Biochemist: How does a minibinder grip a surface where charged arginines lie among greasy side chains? The target is a DUF5615 domain-containing protein from Chloroflexota.

Target: MILLDHCVPRRYLRLLHEWGYDATLITEHIPADAPDRDVIALAIKLGAPLLTADLDFANILDYPPSDYGGIVVIRYEIQHEAEIDQTLQSALDDLYRDDLRGALVIVASGRYRVRR

Starting binder: QPPVDVDEAEFREWLRENGLPGFFEDAVHVYGPGVPPDPAWVAYSDEYIILAKRFLRDQARRAQ

Co-folded model of the target and the binder:
């Protein structure tokens, strides 16, 4: 199950289900204005990979990747939306089965990066 | 366009002091169509940019 942060366009819930991933919105569990530490704490508690559009989660000093079930940050741009969607799908298809735990994944238009 | 400009030796020492001694040696894999092979572009990564800015902010505070 993938946990969607409130900063991610909600259409990604539908897309994740279409791609065969189980997903849920963070707003079903905590307030939409919750601080980042509460978002991450929920992802740990649920054992869920986090999908977010907030690059603050790339601060590995504050969010060590080894502590989490996976952190996927999309660099969302409306003018490149379709390419970003395809890149996100590719990243999840590559990583979800075996490699997402402990990873920080940054998804941009046409490429993604993985740091452990 | 320009990466954050830091003294690498000082930044590496700061990273070690803050619990990230392996930051430059940790695996960073880049995937995607049309990307040429490039074994290392850590200085353009989001995590580098974020941490380098934090380092510079800490450095400026100590100088006061």
């Amino acid at each position: 199950m993938i946990l969607l942060d409130h900063c991610v366009p909600r259409r990604y819930l539908r897309l994740l289900h279409e791609w065969g991933y189980d997903a849920t919105l963070i707003t079903e569990h905590i307030p939409a204005d919750a601080p980042d530490r509460d978002v991450i704490a929920l992802a740990i508690k649920l054992g869920a990979p986090l999908l977010t559009a907030d690059l603050d989660f790339a601060n590995i000093l504050d969010y060590p990747p080894s502590d989490y079930g996976g952190i996927v940050v999309i660099r969302y741009e409306i003018q490149h939306e379709a390419e970003i969607d395809q890149t996100l799908q590719s990243a999840l298809d590559d990583l979800y089965r075996d490699d997402l735990r402990g990873a920080l994944v940054i998804v941009a238009s046409g490429r993604y990066r993985v740091r452990r | 366009q320009p990466p954050v400009d830091v003294d690498e030796a000082e930044f590496r020492e700061w990273l070690r002091e803050n619990g990230l001694p392996g930051f430059f040696e940790d695996a960073v894999h880049v995937y995607g169509p049309g990307v040429p092979p490039d074994p290392a572009w850590v200085a353009y990564s989001d995590e580098y940019i974020i941490l380098a800015k934090r380092f510079l902010r800490d450095q400026a505070r100590r100088a006061q």

Structural biologist: All the structures and binding effects here are computed, not measured.

Biochemist: Take E47D/L51K. Binder E47 forms salt bridges with target R113 and R115, and L51 rests on target I60 and L61.

Structural biologist: It ranks far worse than the start, with no reliable placement. Putting lysine against hydrophobic residues may be responsible.

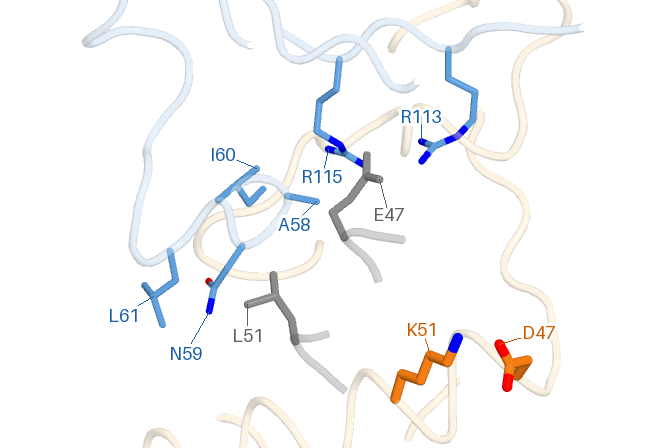
E47D/L51K overlaid on the earlier pose near target I60, L61, R113 and R115, with old side chains gray, new ones orange and target residues blue. Each close-up shows one of several predicted models, with close polar atoms joined by dashes; the text goes by what most predictions agree on, which may be fewer bonds.

Biochemist: What about A27V/E47D? Binder A27, on the strand, only grazes target V114, R115 and R116.

Structural biologist: This is predicted to be beneficial and becomes the running best. V27 meets target R113 and R115, D47 keeps both bridges and adds target I106, and the strand pairing shifts. Neither mutation earns sole credit, but aspartate looks tolerable, further implicating L51K.

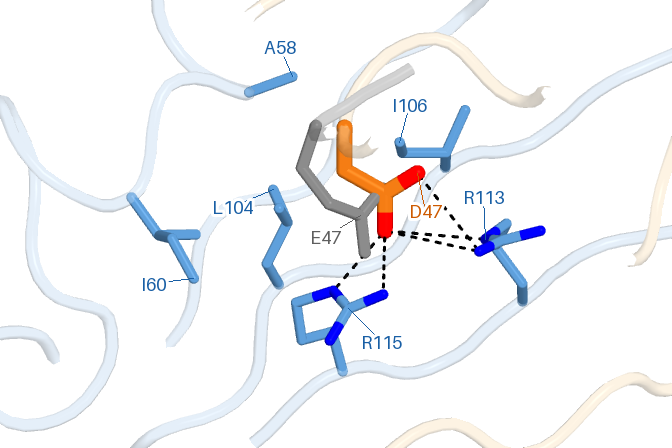
E47D beside target I106, R113 and R115.

Biochemist: And D46P? In helix 3, D46 touches target L55 and pairs with R75.

Structural biologist: It ranks better and is carried forward. Proline gives up the salt bridge but nestles against target L55, A58, R75 and I106. Its compact ring probably suits this largely nonpolar patch and the start of a helix.

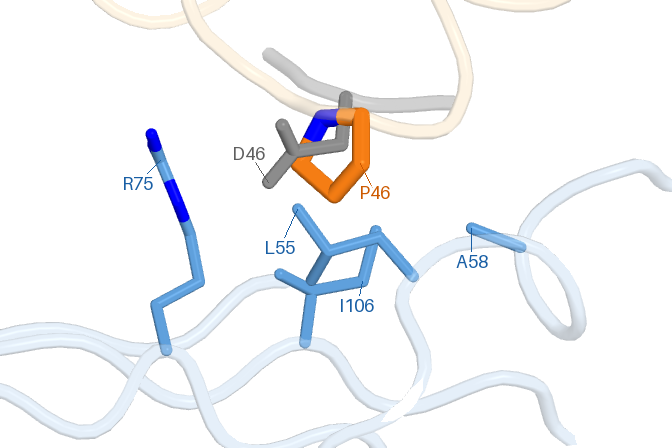
D46P among target L55, A58, R75 and I106.

Biochemist: W41Y/R54E? W41, in helix 2, leans on target R111 and R113; R54, in helix 3, touches target L61 and bridges to D62.

Structural biologist: The prediction is strongly deleterious, without a dependable complex. Glutamate may repel target D62, and tyrosine offers the arginines less surface.

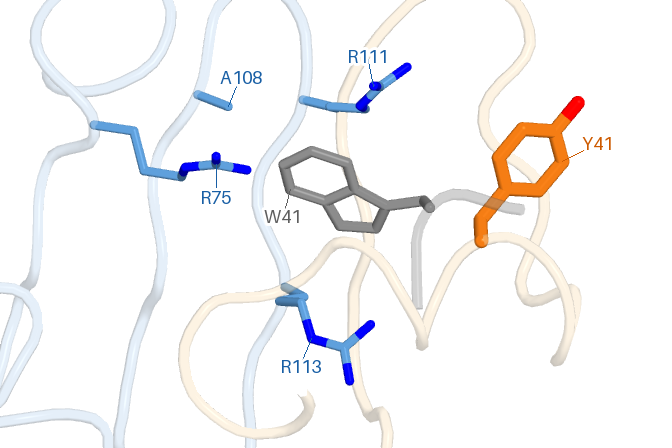
W41Y superimposed on the earlier pose, near target R111 and R113.

Biochemist: S45E/L51Y? Loop residue S45 hydrogen-bonds to target R113, while L51 covers target I60 and L61.

Structural biologist: This mutant ranks far worse, and its position is uncertain. Tyrosine may be too bulky, or the serine's bond may be missed.

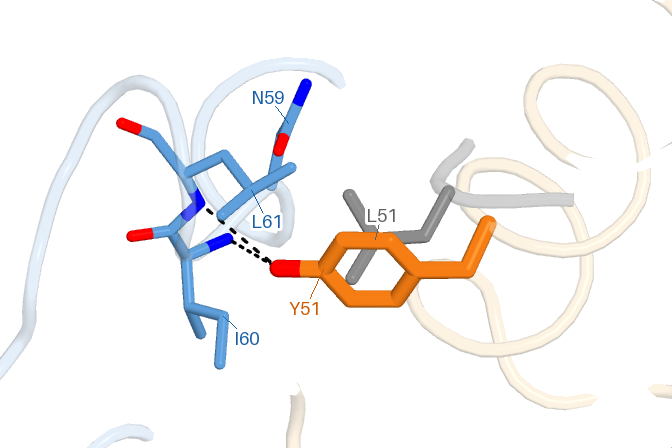
L51Y beside target N59, I60 and L61.

Biochemist: G32L/V42E? Loop residue G32 shares a backbone hydrogen bond with target G110; V42, in helix 2, hardly reaches target R113.

Structural biologist: It is expected to be a stronger binder and becomes the running best. L32 retains that bond and lies against target Q86, T87 and G110, while E42 gains a hydrogen bond to target R113 involving backbone. Either addition could explain the gain.

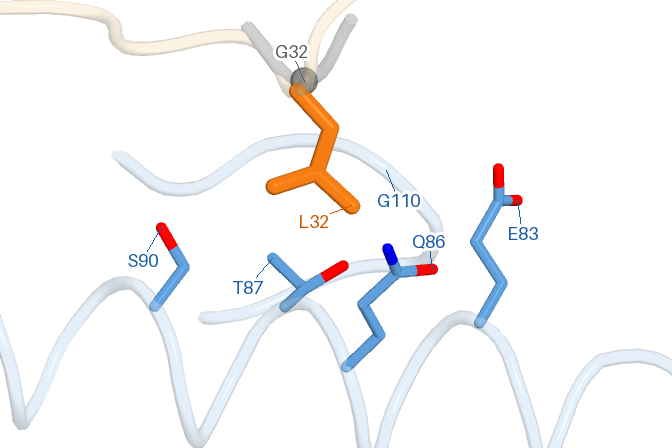
G32L near target Q86, T87 and G110.

Biochemist: H29D/P46D? Strand residue H29 hydrogen-bonds to target R113, and P46 touches target L55, R75 and I106.

Structural biologist: It ranks worse. D29 bridges to target R111 and R113, and D46 to R75, but the I106 contact goes. Binder D38 also loses its bridge to R111, and binder W41 its arginine packing. The new charge pairs apparently cannot compensate.

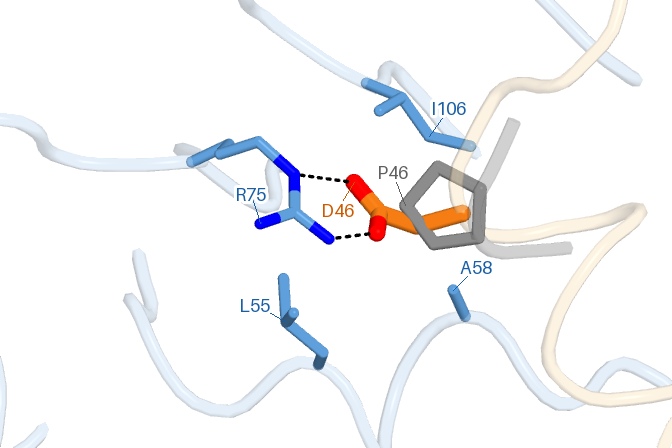
P46D among target L55, R75 and I106.

Biochemist: F23P/P46F? Besides replacing that proline, it changes loop residue F23, which lies against target I60 and R115, with a backbone hydrogen bond to the latter.

Structural biologist: A much weaker binder is expected, with no trustworthy docking. Position 23 may need its aromatic ring, while 46 may lack room for one.

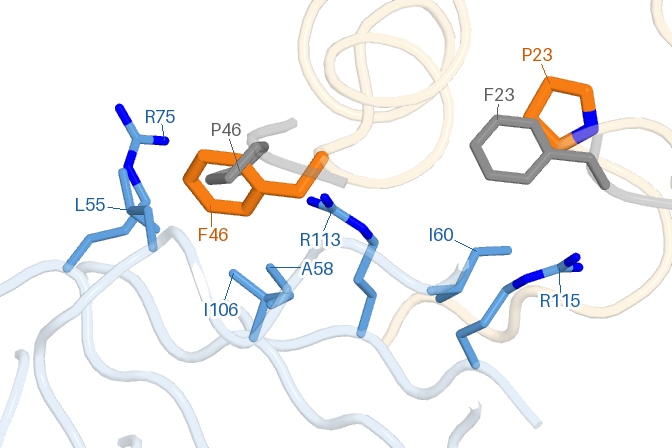
F23P/P46F near target L55, I60, I106 and R115.

Biochemist: V30I? Strand residue V30 sits against target Y112 and pairs with its backbone.

Structural biologist: That is predicted to be neutral, so valine stays. Isoleucine makes the same contacts, its extra carbon seemingly adding little.

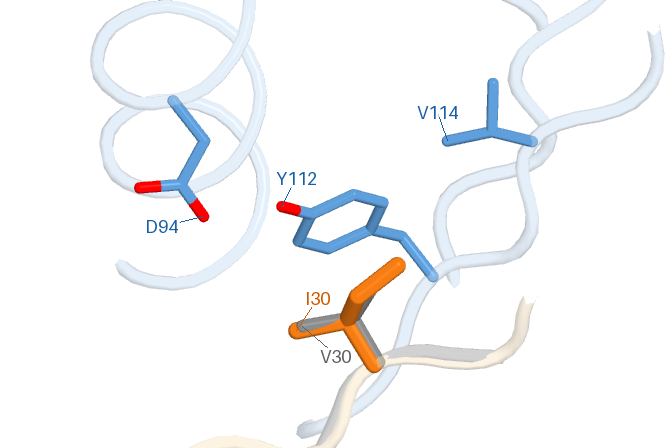
V30I beside target Y112 and V114.

Biochemist: L51D alone, changing the leucine on target I60 and L61?

Structural biologist: It ranks far worse and cannot be placed reliably. This isolates position 51, suggesting that a short, charged group is a poor partner for those hydrocarbon side chains.

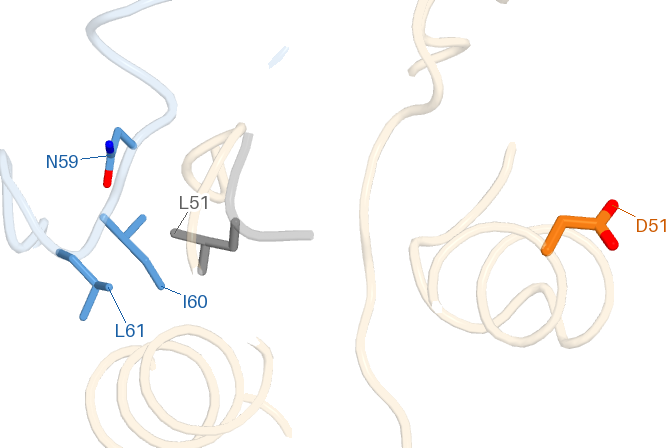
L51D overlaid on the earlier pose, near target I60 and L61.

Biochemist: V27F/L32Q? V27 now touches target R113, and L32 target Q86, T87 and G110.

Structural biologist: The pair is predicted to be deleterious. F27 adds target R115; Q32 hydrogen-bonds to target S90 but leaves Q86. These contacts don't clearly explain the decline.

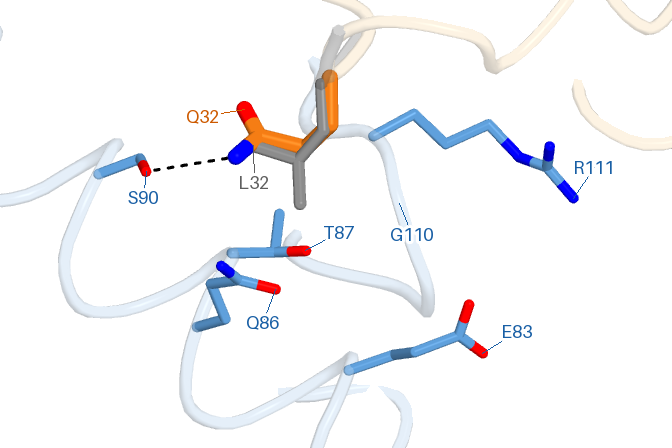
L32Q near target Q86, T87, S90 and G110.

Biochemist: D47H/L51M? D47 touches target I106 and bridges to R113 and R115; L51 still covers target I60 and L61.

Structural biologist: Expect a far weaker binder. H47 touches more residues and hydrogen-bonds to target A58 and R113, and M51 adds target N59. Both salt bridges vanish, however, which plausibly outweighs the extra packing, though methionine may share the blame.

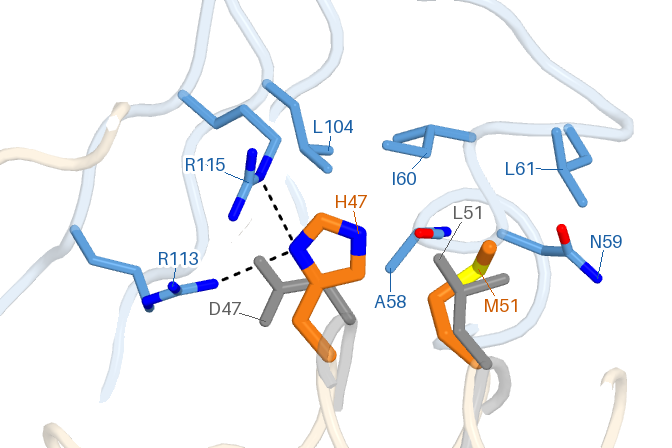
D47H/L51M beside target A58, I60, L61, R113 and R115.

Biochemist: D26N/P46D? Loop residue D26 only skims target V114, R115 and R116; P46 occupies the target's L55, R75 and I106 patch.

Structural biologist: This ranks worse. N26 pairs with the backbone of target R116, and D46 again bridges to R75 but loses I106. Since D46P alone helped, removing proline is the likelier cause.

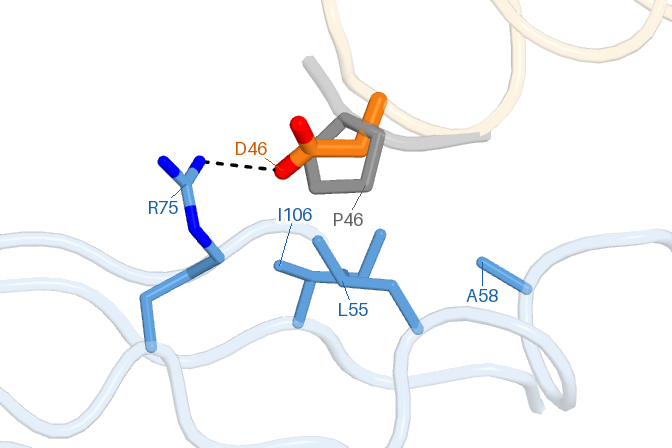
P46D beside target L55, A58, R75 and I106.

Biochemist: F23W, at the phenylalanine touching target I60 and R115?

Structural biologist: It is predicted to be strongly deleterious. Tryptophan keeps the R115 contacts but loses I60, and binder E42 loses its bond to target R113. The larger ring probably fits this spot poorly.

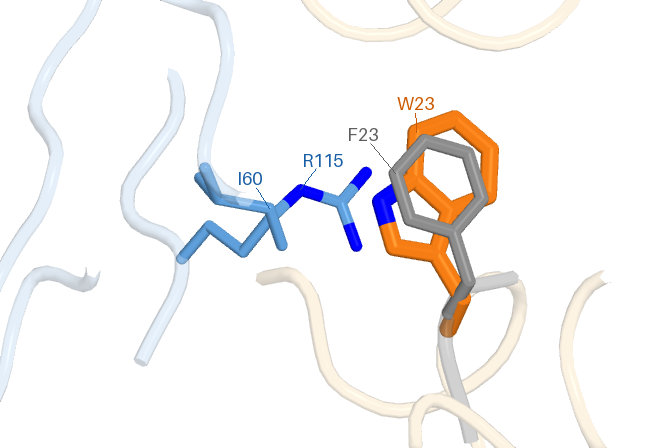
F23W with target I60 and R115.

Biochemist: W41Q/S45W? W41 now spans target A108, R111, Y112 and R113, and S45 bonds to R113.

Structural biologist: The mutant ranks far worse, leaving no credible bound arrangement. Losing the broad ring, crowding position 45, or both could be responsible.

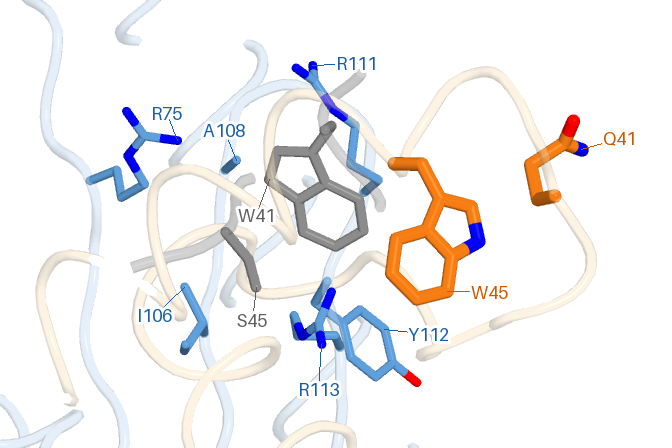
W41Q/S45W superimposed on the earlier pose, near target A108, R111, Y112 and R113.

Biochemist: V30A, trimming the valine against target Y112?

Structural biologist: Much weaker binding is predicted, and the geometry is unresolved. As isoleucine is tolerated, a branched side chain probably both supports the strand and covers the tyrosine.

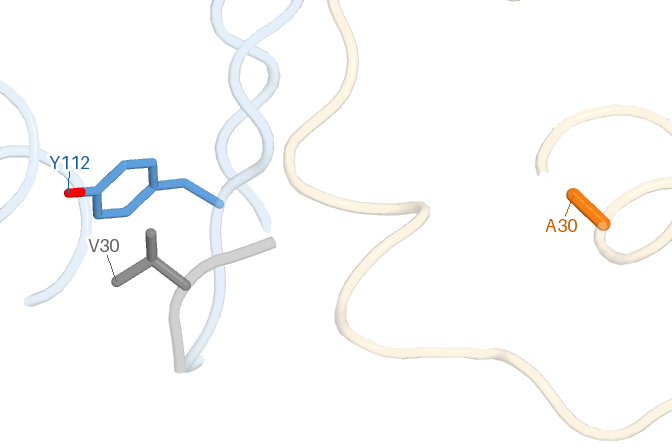
V30A overlaid on the earlier pose beside target Y112.

Biochemist: Which design is best overall?

Structural biologist: A27V/G32L/V42E/D46P/E47D, which ranks far better than the start and has a confidently predicted interface.

Its sequence: QPPVDVDEAEFREWLRENGLPGFFEDVVHVYLPGVPPDPAWEAYSPDYIILAKRFLRDQARRAQ

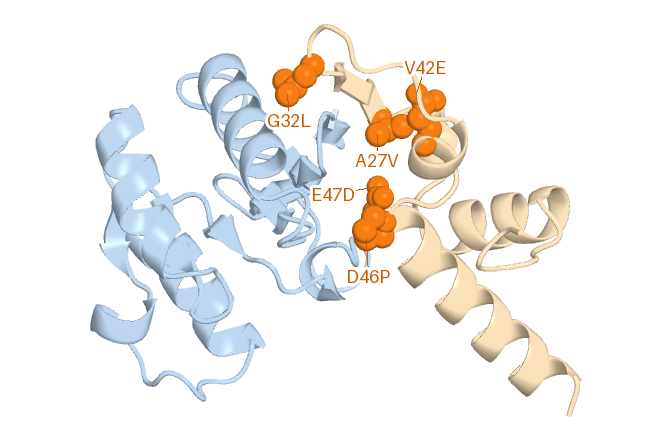
The final complex, with the target pale blue, the binder pale orange and side chains that differ from the start as orange spheres.

Biochemist: So what does this target want?

Structural biologist: The predictions favor fitted nonpolar side chains: binder F23 and L51 on the target's I60/L61 loop, proline at 46 against target L55 and I106, and valine or isoleucine at 30, in a strand paired with target Y112 and V114. With less certainty, because they change only in pairs, they favor an acid at 47 facing target R113 and R115, W41 across target R111 and R113, R54 beside target D62, and L32 together with E42.

They argue against charge at binder position 51, alanine at 30, tryptophan at 23, and trading the proline's packing at 46 for a salt bridge.